# Designing a minibinder against an Ophiocordyceps TNFR-Cys domain protein

The target is a TNFR-Cys domain-containing protein from an unclassified Ophiocordyceps.

Target sequence: MIKSLVLLAATATQALSCSPFPCPASYGSCNKCIQHSGRTFALSRSLCGDYSESKCQRVYSGGSGLCADGCNLCICTAHGLATTEKRCLAYNYGECVRRRGLGLWDCGNGKCTCTECGIGFAV

Starting binder sequence: MLYKLERENYVLRISPSKDDDDNVLVVLESKKEDMKLKVEVPESELEKVMKKYKKNFAKILKEVFGLDDEEIKELYEELFKFLEKLNQ

Here is the predicted structure of the unmutated complex.
């Protein structure tokens, strides 16, 4: 077990970027976040408790955008989250990259990226 | 059920919420595909919400539900007729 830990650390850094941790309190710590390309992305968009439009606005930049399921649209209102409800295909990283590309893409008023852990929502 | 508007391509339903006695549940169902749009709001605030977020809803109606401008216009006209009655 030599300096192979240095290579494992480099590989593990990439794997650790896929190792979820609680999101910042400003986004809602009931959500899981990852580090990806030096940036924090949320893997979910729970409002963590009772609804409020201000919490919704923090999670959905501009008050609307792609829901956490990756296919429905969500709109923040003063009294609740308005959502579309259609059946989503299971997340597949290869399909996400094929459809969206490798970098950041617009997911409403915010930015998203494909990750091996799911769609990452820029925090 | 408090209100139902049924057309060729959609059904709009407004019903009392099961979770909160003061709230209503607004559901727009597509007849073209297995998809809905759901909004839960206090009954007293429904008209305000539908007015305030009209642009956001209209965008979903057009881009996701595939409704044309005339369908969206008629939906809003009929909904606001009902809401005027509801607020009296």
């Amino acid at each position: 077990m030599i300096k192979s830990l240095v290579l494992l650390a480099a590989t593990a850094t990439q794997a650790l970027s896929c190792s979820p941790f609680p999101c910042p309190a400003s986004y809602g710590s009931c959500n899981k976040c990852i580090q990806h390309s030096g940036r924090t992305f949320a893997l979910s968009r729970s409002l963590c408790g009772d609804y409020s439009e201000s919490k919704c606005q923090r999670v959905y930049s501009g008050g609307s955008g792609l829901c956490a399921d990756g296919c429905n649209l969500c709109i923040c209102t003063a009294h609740g989250l308005a959502t579309t409800e259609k059946r989503c295909l299971a997340y597949n990283y290869g399909e996400c990259v094929r459809r969206r590309g490798l970098g950041l893409w617009d997911c409403g008023n915010g930015k998203c990226t494909c990750t091996e852990c799911g769609i990452g929502f820029a925090v | 059920m408090l209100y139902k508007l049924e057309r060729e391509n959609y059904v709009l339903r407004i019903s009392p919420s099961k979770d909160d006695d003061d709230n209503v549940l607004v559901v727009l169902e597509s007849k073209k595909e297995d998809m809905k749009l759901k909004v839960e709001v206090p009954e007293s605030e429904l008209e305000k919400v539908m007015k305030k977020y009209k642009k956001n809803f209209a965008k979903i109606l057009k881009e996701v539900f595939g409704l044309d401008d005339e369908e969206i216009k008629e939906l809003y006209e009929e909904l606001f007729k009902f809401l005027e009655k509801l607020n009296q």

All structures and effects here are computational predictions, with no experiment to confirm them.

## 1. Position 45

The first variant changes the binder's glutamate 45 to aspartate. Glu45 sits in the first helix and rests against His79, in a loop of the target.

The swap is predicted to be harmless but brings no gain, so the starting design remains the current lead. Asp45 keeps the contact and adds a hydrogen bond to His79. A shorter acid apparently serves just as well here.

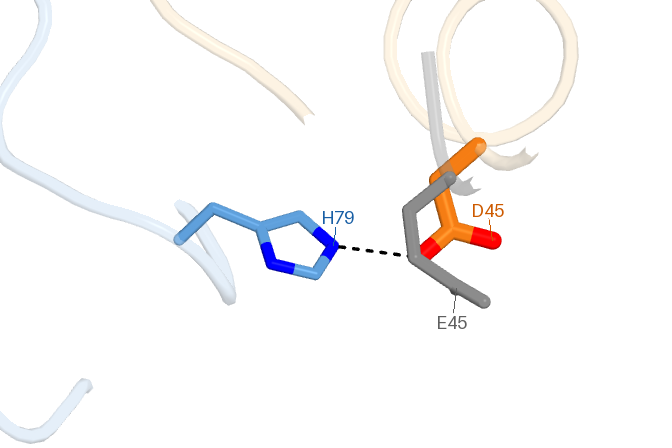
Glutamate 45 to aspartate beside target His79, with the old side chain in gray, the new one in orange and target residues in blue. Each close-up shows one of several predicted models, with close polar atoms joined by dashes; some don't hold up in repeat predictions, and the text doesn't count them.

## 2. Positions 35, 37, 38 and 45

This variant combines methionine 35 to glutamine, leucine 37 to glutamine, lysine 38 to glutamate and glutamate 45 to asparagine. In the binder's fourth strand, Met35 touches target Lys86, and Leu37 touches Thr83 and Thr84. Lys38 makes a backbone hydrogen bond with Thr83 and a salt bridge with Glu85, while helical Glu45 meets His79.

The modelled interface deteriorates sharply, and the binder can no longer be placed reliably. Putting an acid opposite Glu85 and making two hydrophobic side chains polar could both hurt, but no single swap can be blamed.

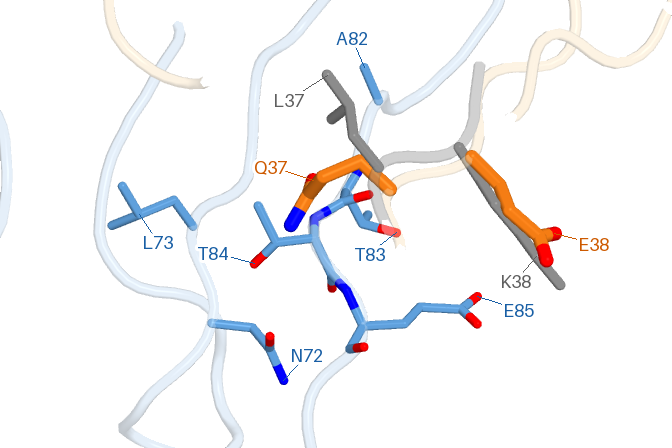
Lysine 38 to glutamate and leucine 37 to glutamine, overlaid on the earlier design's pose near target Ala82, Thr83, Thr84 and Glu85.

## 3. Position 45

Changing the binder's glutamate 45 to methionine puts a flexible, uncharged chain where the acid meets target His79.

The predicted effect is strongly negative, with no dependable binding arrangement. Since aspartate is tolerated, the likely problem is the loss of a carboxylate near the histidine.

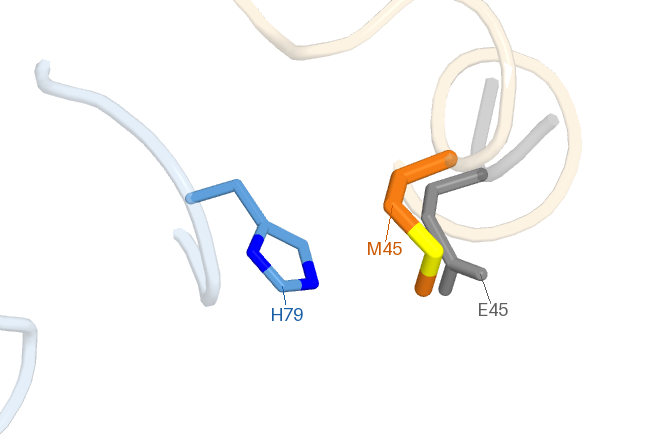
Glutamate 45 to methionine near target His79.

## 4. Position 45

The next swap, glutamate 45 to leucine, offers target His79 a branched hydrocarbon in place of the acid.

This variant is far inferior by the score, and its position on the target is uncertain. Two different hydrophobic residues now give the same result, which suggests that the site needs polarity, probably negative charge.

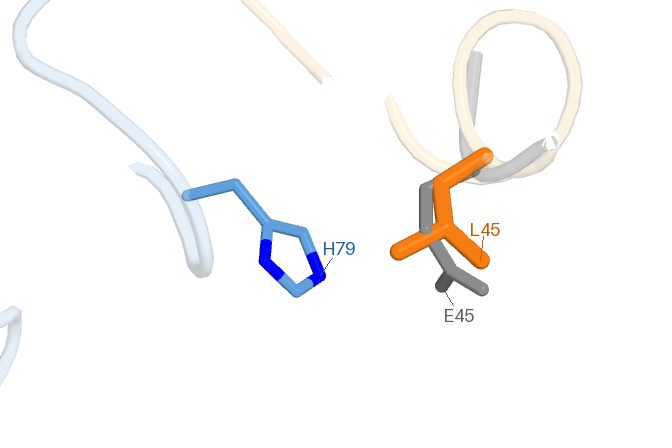
Glutamate 45 to leucine near target His79.

## 5. Position 38

Here the binder's lysine 38 changes to glycine. The lysine pairs its backbone with target Thr83 and lays its side chain along Glu85, forming a salt bridge.

The swap is expected to reduce affinity greatly, and no reliable complex emerges. Glycine can still make backbone hydrogen bonds, but it has no side chain to offer Glu85, and its flexibility may loosen the strand.

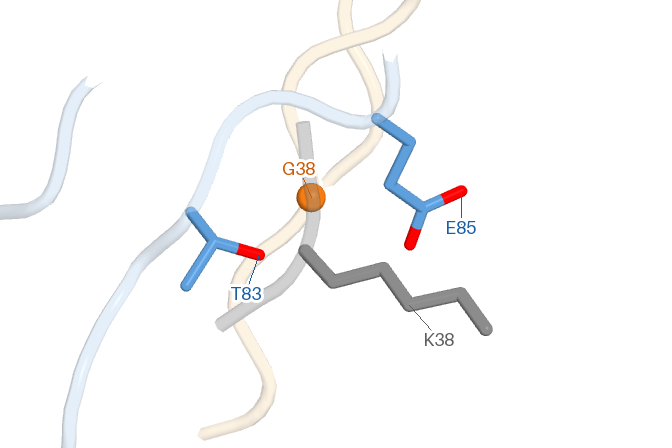
Lysine 38 to glycine beside target Thr83 and Glu85.

## 6. Position 34

This variant changes aspartate 34 to serine in the binder loop just before the fourth strand. Asp34 only grazes target Glu85, Lys86 and Arg87.

The modelled interface deteriorates, and the binder's placement becomes doubtful. Such faint contacts do not explain the loss, although the acid might shape the loop or attract the target's nearby basic residues.

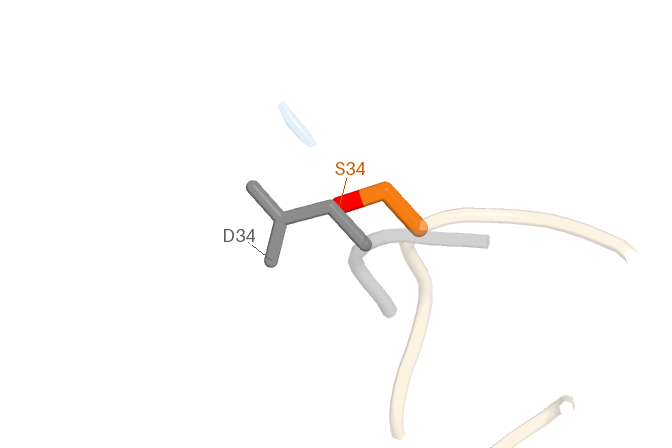
Aspartate 34 to serine, with no target residue close enough to be drawn.

## 7. Position 53

In the binder's first helix, tyrosine 53 changes to valine. The tyrosine lies against target Thr77 and hydrogen-bonds to both target Glu53 and the backbone of Ala78.

The swap is predicted to be very harmful, leaving no trustworthy model of the complex. Valine has neither the ring's reach nor its hydroxyl, so it probably gives up the packing and the hydrogen bonds together.

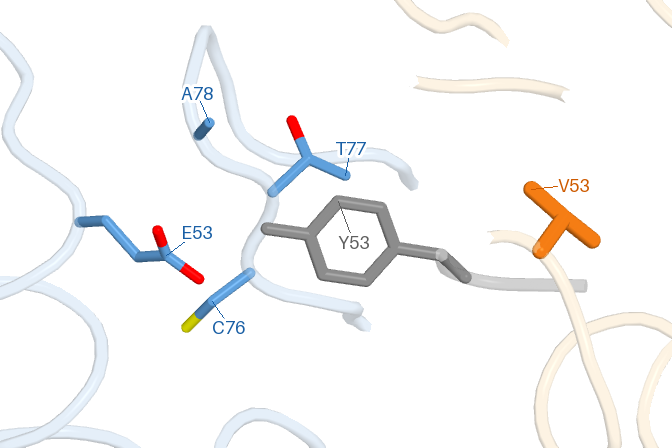
Tyrosine 53 to valine, overlaid on the earlier design's pose near target Glu53, Cys76, Thr77 and Ala78.

## 8. Position 38

Changing the binder's lysine 38 to arginine retains the positive charge at a residue that bonds to the backbone of target Thr83 and forms a salt bridge with Glu85.

The modelled interface improves, and this variant becomes the current lead. Arg38 keeps the backbone bond and still lies along Glu85, but the salt bridge is no longer seen. The contacts therefore do not explain the gain. Together with the glycine result, it suggests that a long, basic side chain suits this position even without a direct ion pair.

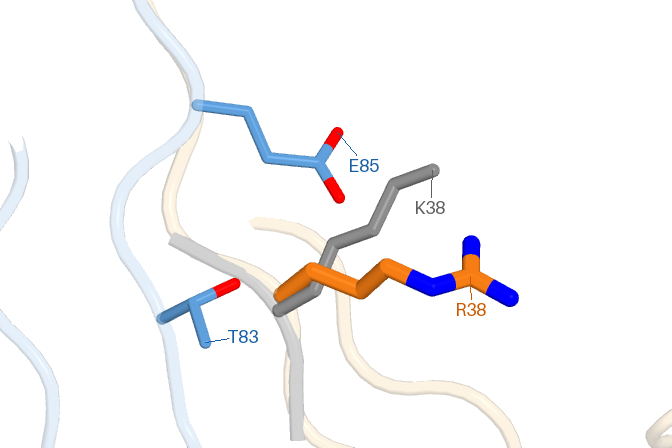
Lysine 38 to arginine beside target Thr83 and Glu85.

## 9. Position 42

Working from the Arg38 design, this variant changes proline 42 to methionine. Pro42 sits at the end of the binder's fourth strand and touches target His79.

By the score, the variant is much inferior, and it has no well-defined place on the target. Proline's rigid ring probably both fits the histidine and steadies the backbone leading into the helix, roles that flexible methionine would fill poorly.

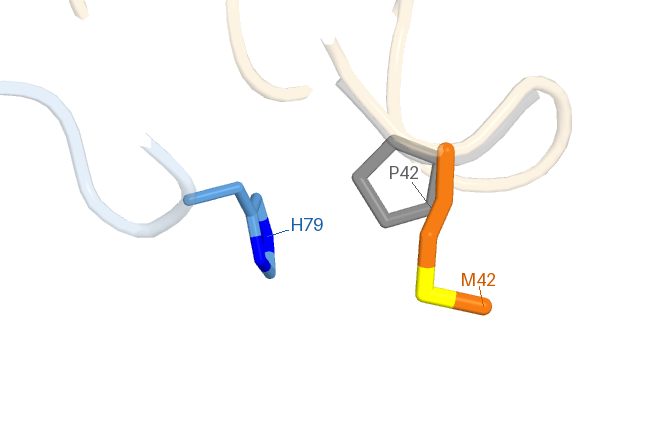
Proline 42 to methionine near target His79.

## 10. Position 57

The swap is phenylalanine 57 to valine, in the binder's first helix. The aromatic ring contacts Ile75 and Ala82, both in target strands.

A large loss of affinity is expected, and the binding arrangement becomes uncertain. Valine is hydrophobic too, but is probably too short to cover this nonpolar patch.

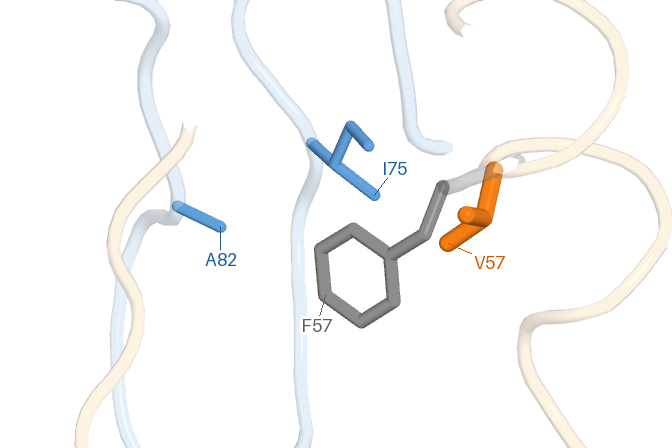
Phenylalanine 57 to valine near target Ile75 and Ala82.

## 11. Position 60

Further along that helix, isoleucine 60 changes to threonine. Ile60 nestles against target Leu73, Ile75 and Thr84.

The predicted effect is negative. Thr60 holds on to Leu73 but loses the other contacts. Threonine branches like isoleucine, yet it is smaller and carries a hydroxyl, which likely makes it a poor match for this largely hydrophobic surface.

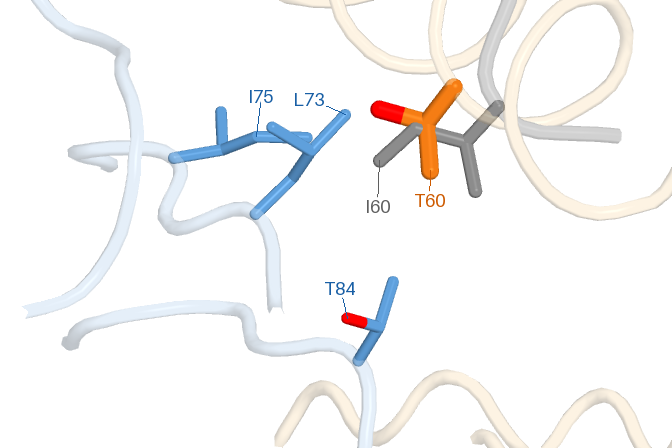
Isoleucine 60 to threonine beside target Leu73, Ile75 and Thr84.

## 12. Position 36

This variant changes lysine 36 to arginine in the binder's fourth strand. Lys36 engages target Glu85 only through a hydrogen bond between their backbones.

The swap is expected to enhance affinity, and the current lead now carries both Arg36 and Arg38. Arg36 preserves the backbone bond, while its side chain settles against Glu85 and forms a salt bridge. Arginine's longer reach and broad charged tip plausibly supply the ion pair that Arg38 does not make.

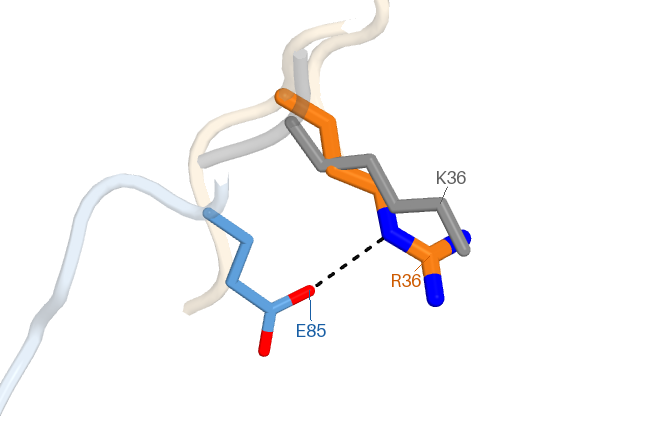
Lysine 36 to arginine beside target Glu85.

## 13. Position 60

The swap of isoleucine 60 to threonine returns, now in the binder with both new arginines. As before, Ile60 contacts target Leu73, Ile75 and Thr84.

The modelled interface deteriorates severely. Thr60 only brushes those residues, and a new contact between binder Val64 and Leu73 does not compensate. Seeing a loss in both backgrounds strengthens the inference that this position needs hydrophobic bulk.

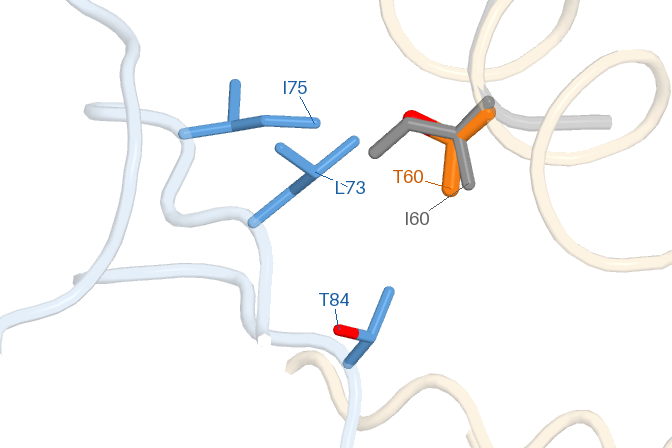
Isoleucine 60 to threonine in the Arg36 design, near target Leu73, Ile75 and Thr84.

## 14. Position 39

Changing valine 39 to isoleucine adds one carbon to a binder strand residue that touches target Ala82.

The swap is predicted to be highly harmful. Ile39 keeps Ala82 and also reaches Thr77, while binder Val41 picks up a contact with His79. These extra contacts do not account for the loss, though the larger side chain may crowd a snug site. More contact does not guarantee a better predicted interface.

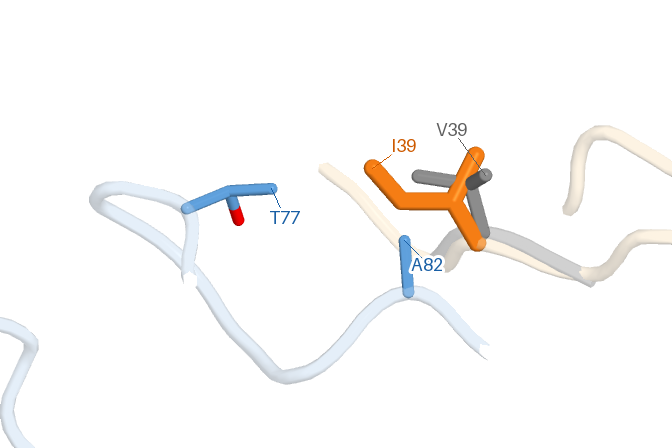
Valine 39 to isoleucine beside target Thr77 and Ala82.

## 15. Position 37

Next comes leucine 37 to tryptophan, also in the binder's fourth strand. Leu37 lies against target Thr83 and Thr84.

The predicted effect is strongly negative, and the binder finds no reliable placement. The bulky indole may not fit where the binder and target strands come together.

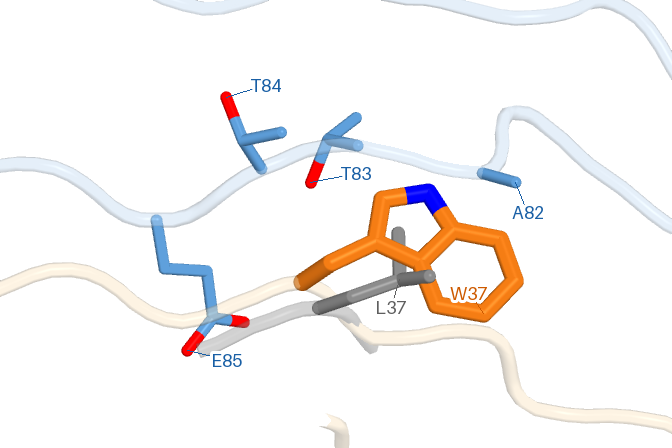
Leucine 37 to tryptophan near target Ala82, Thr83, Thr84 and Glu85.

## 16. Positions 35, 49, 52 and 64

This variant combines methionine 35 to valine, valine 49 to aspartate, lysine 52 to arginine and valine 64 to glutamate. The binder's strand residue Met35 touches target Lys86. In the helix, Val49, Lys52 and Val64 only skim target His79, Glu53 and Leu73, respectively.

The combination is superior by the score, and all four swaps pass into the current lead. Val35 keeps the Lys86 contact, Asp49 hydrogen-bonds to His79, and Arg52 forms a salt bridge with target Glu53. Glu64 leans on Leu73 and forms a salt bridge with Lys86. Elsewhere in the binder, Val41 gains contact with His79, while Leu37 loses Thr83 and Thr84.

Turning marginal contacts into complementary polar pairs probably helps, but the contribution of each swap is unknown.

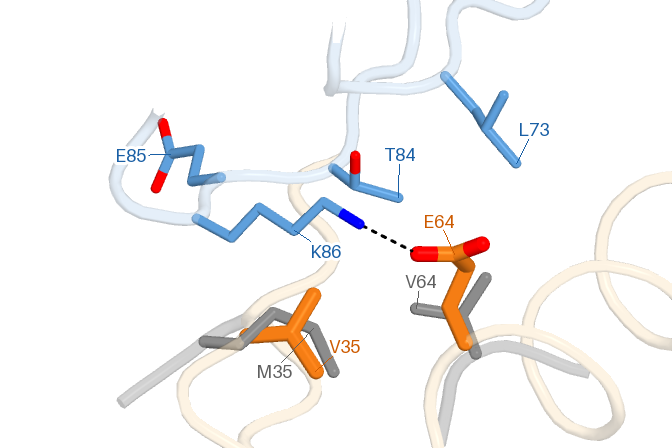
Methionine 35 to valine and valine 64 to glutamate near target Leu73, Thr84, Glu85 and Lys86.

## 17. Position 56

The binder's asparagine 56 changes to threonine, at a helix position that touches target Ile75.

The predicted effect is neutral, and the swap is not kept. Thr56 maintains the contact, but binder Tyr53 loses its hydrogen bond to target Glu53, Phe57 loses Ile75, and Ile60 loses Leu73. The contacts do not explain why these losses cost so little.

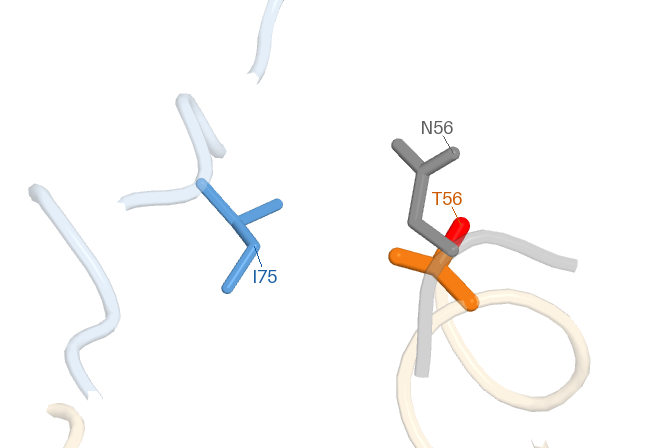
Asparagine 56 to threonine beside target Ile75.

## 18. Position 58

This variant changes alanine 58 to serine in the binder's first helix. Ala58 has no consistent contact with the target.

The modelled interface is essentially unchanged, and the current lead stays in place. Ser58 makes no lasting contact either, as might be expected for a small swap away from the binding surface.

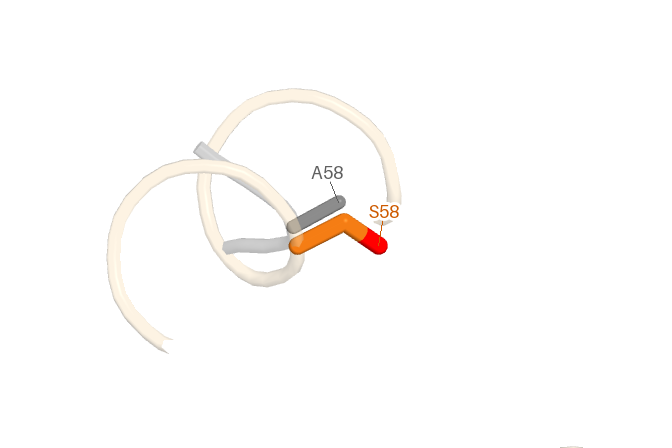
Alanine 58 to serine, with no target residue near enough to be shown.

## The final design and what the target wants

The best design is variant 16, which carries Val35, Arg36, Arg38, Asp49, Arg52 and Glu64. It is far superior to the starting design by the score, and its interface is predicted with confidence.

Final binder sequence: MLYKLERENYVLRISPSKDDDDNVLVVLESKKEDVRLRVEVPESELEKDMKRYKKNFAKILKEEFGLDDEEIKELYEELFKFLEKLNQ

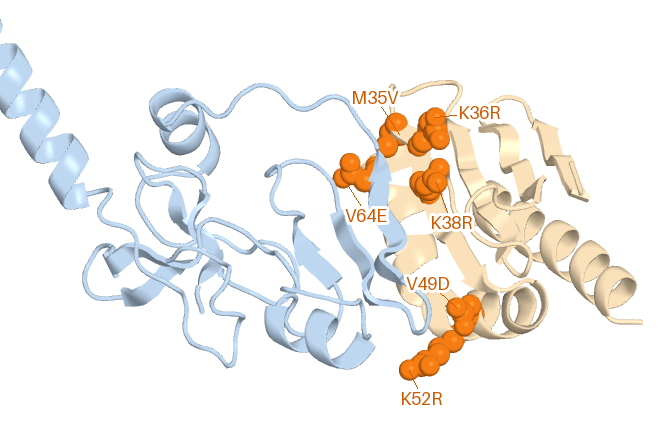
The whole final complex, with the target in pale blue, the binder in pale orange and side chains that differ from the start as orange spheres.

The predictions favor a binder that pairs a strand with the target's backbone at Thr83 and Glu85. Binder positions 38 and 36 make those bonds, and arginine is preferred to lysine at both, next to acidic Glu85.

The binder's helix should cover target Leu73, Ile75, Ala82 and Thr84 with substantial hydrophobic side chains, here Phe57 and Ile60. Binder Tyr53 adds a ring against Thr77 and hydrogen bonds to target Glu53 and Ala78.

Around target His79, the predictions favor proline at binder position 42 and either acid at 45. Asp49 facing His79, Arg52 facing Glu53 and Glu64 facing Lys86 complete the polar rim, though they are supported only as a group, together with Val35.

The predictions argue against shrinking binder residues 53, 57 or 60, and against extra bulk at 37 or 39. They also disfavor glycine at 38, methionine at 42, hydrophobic residues at 45 and serine in place of Asp34.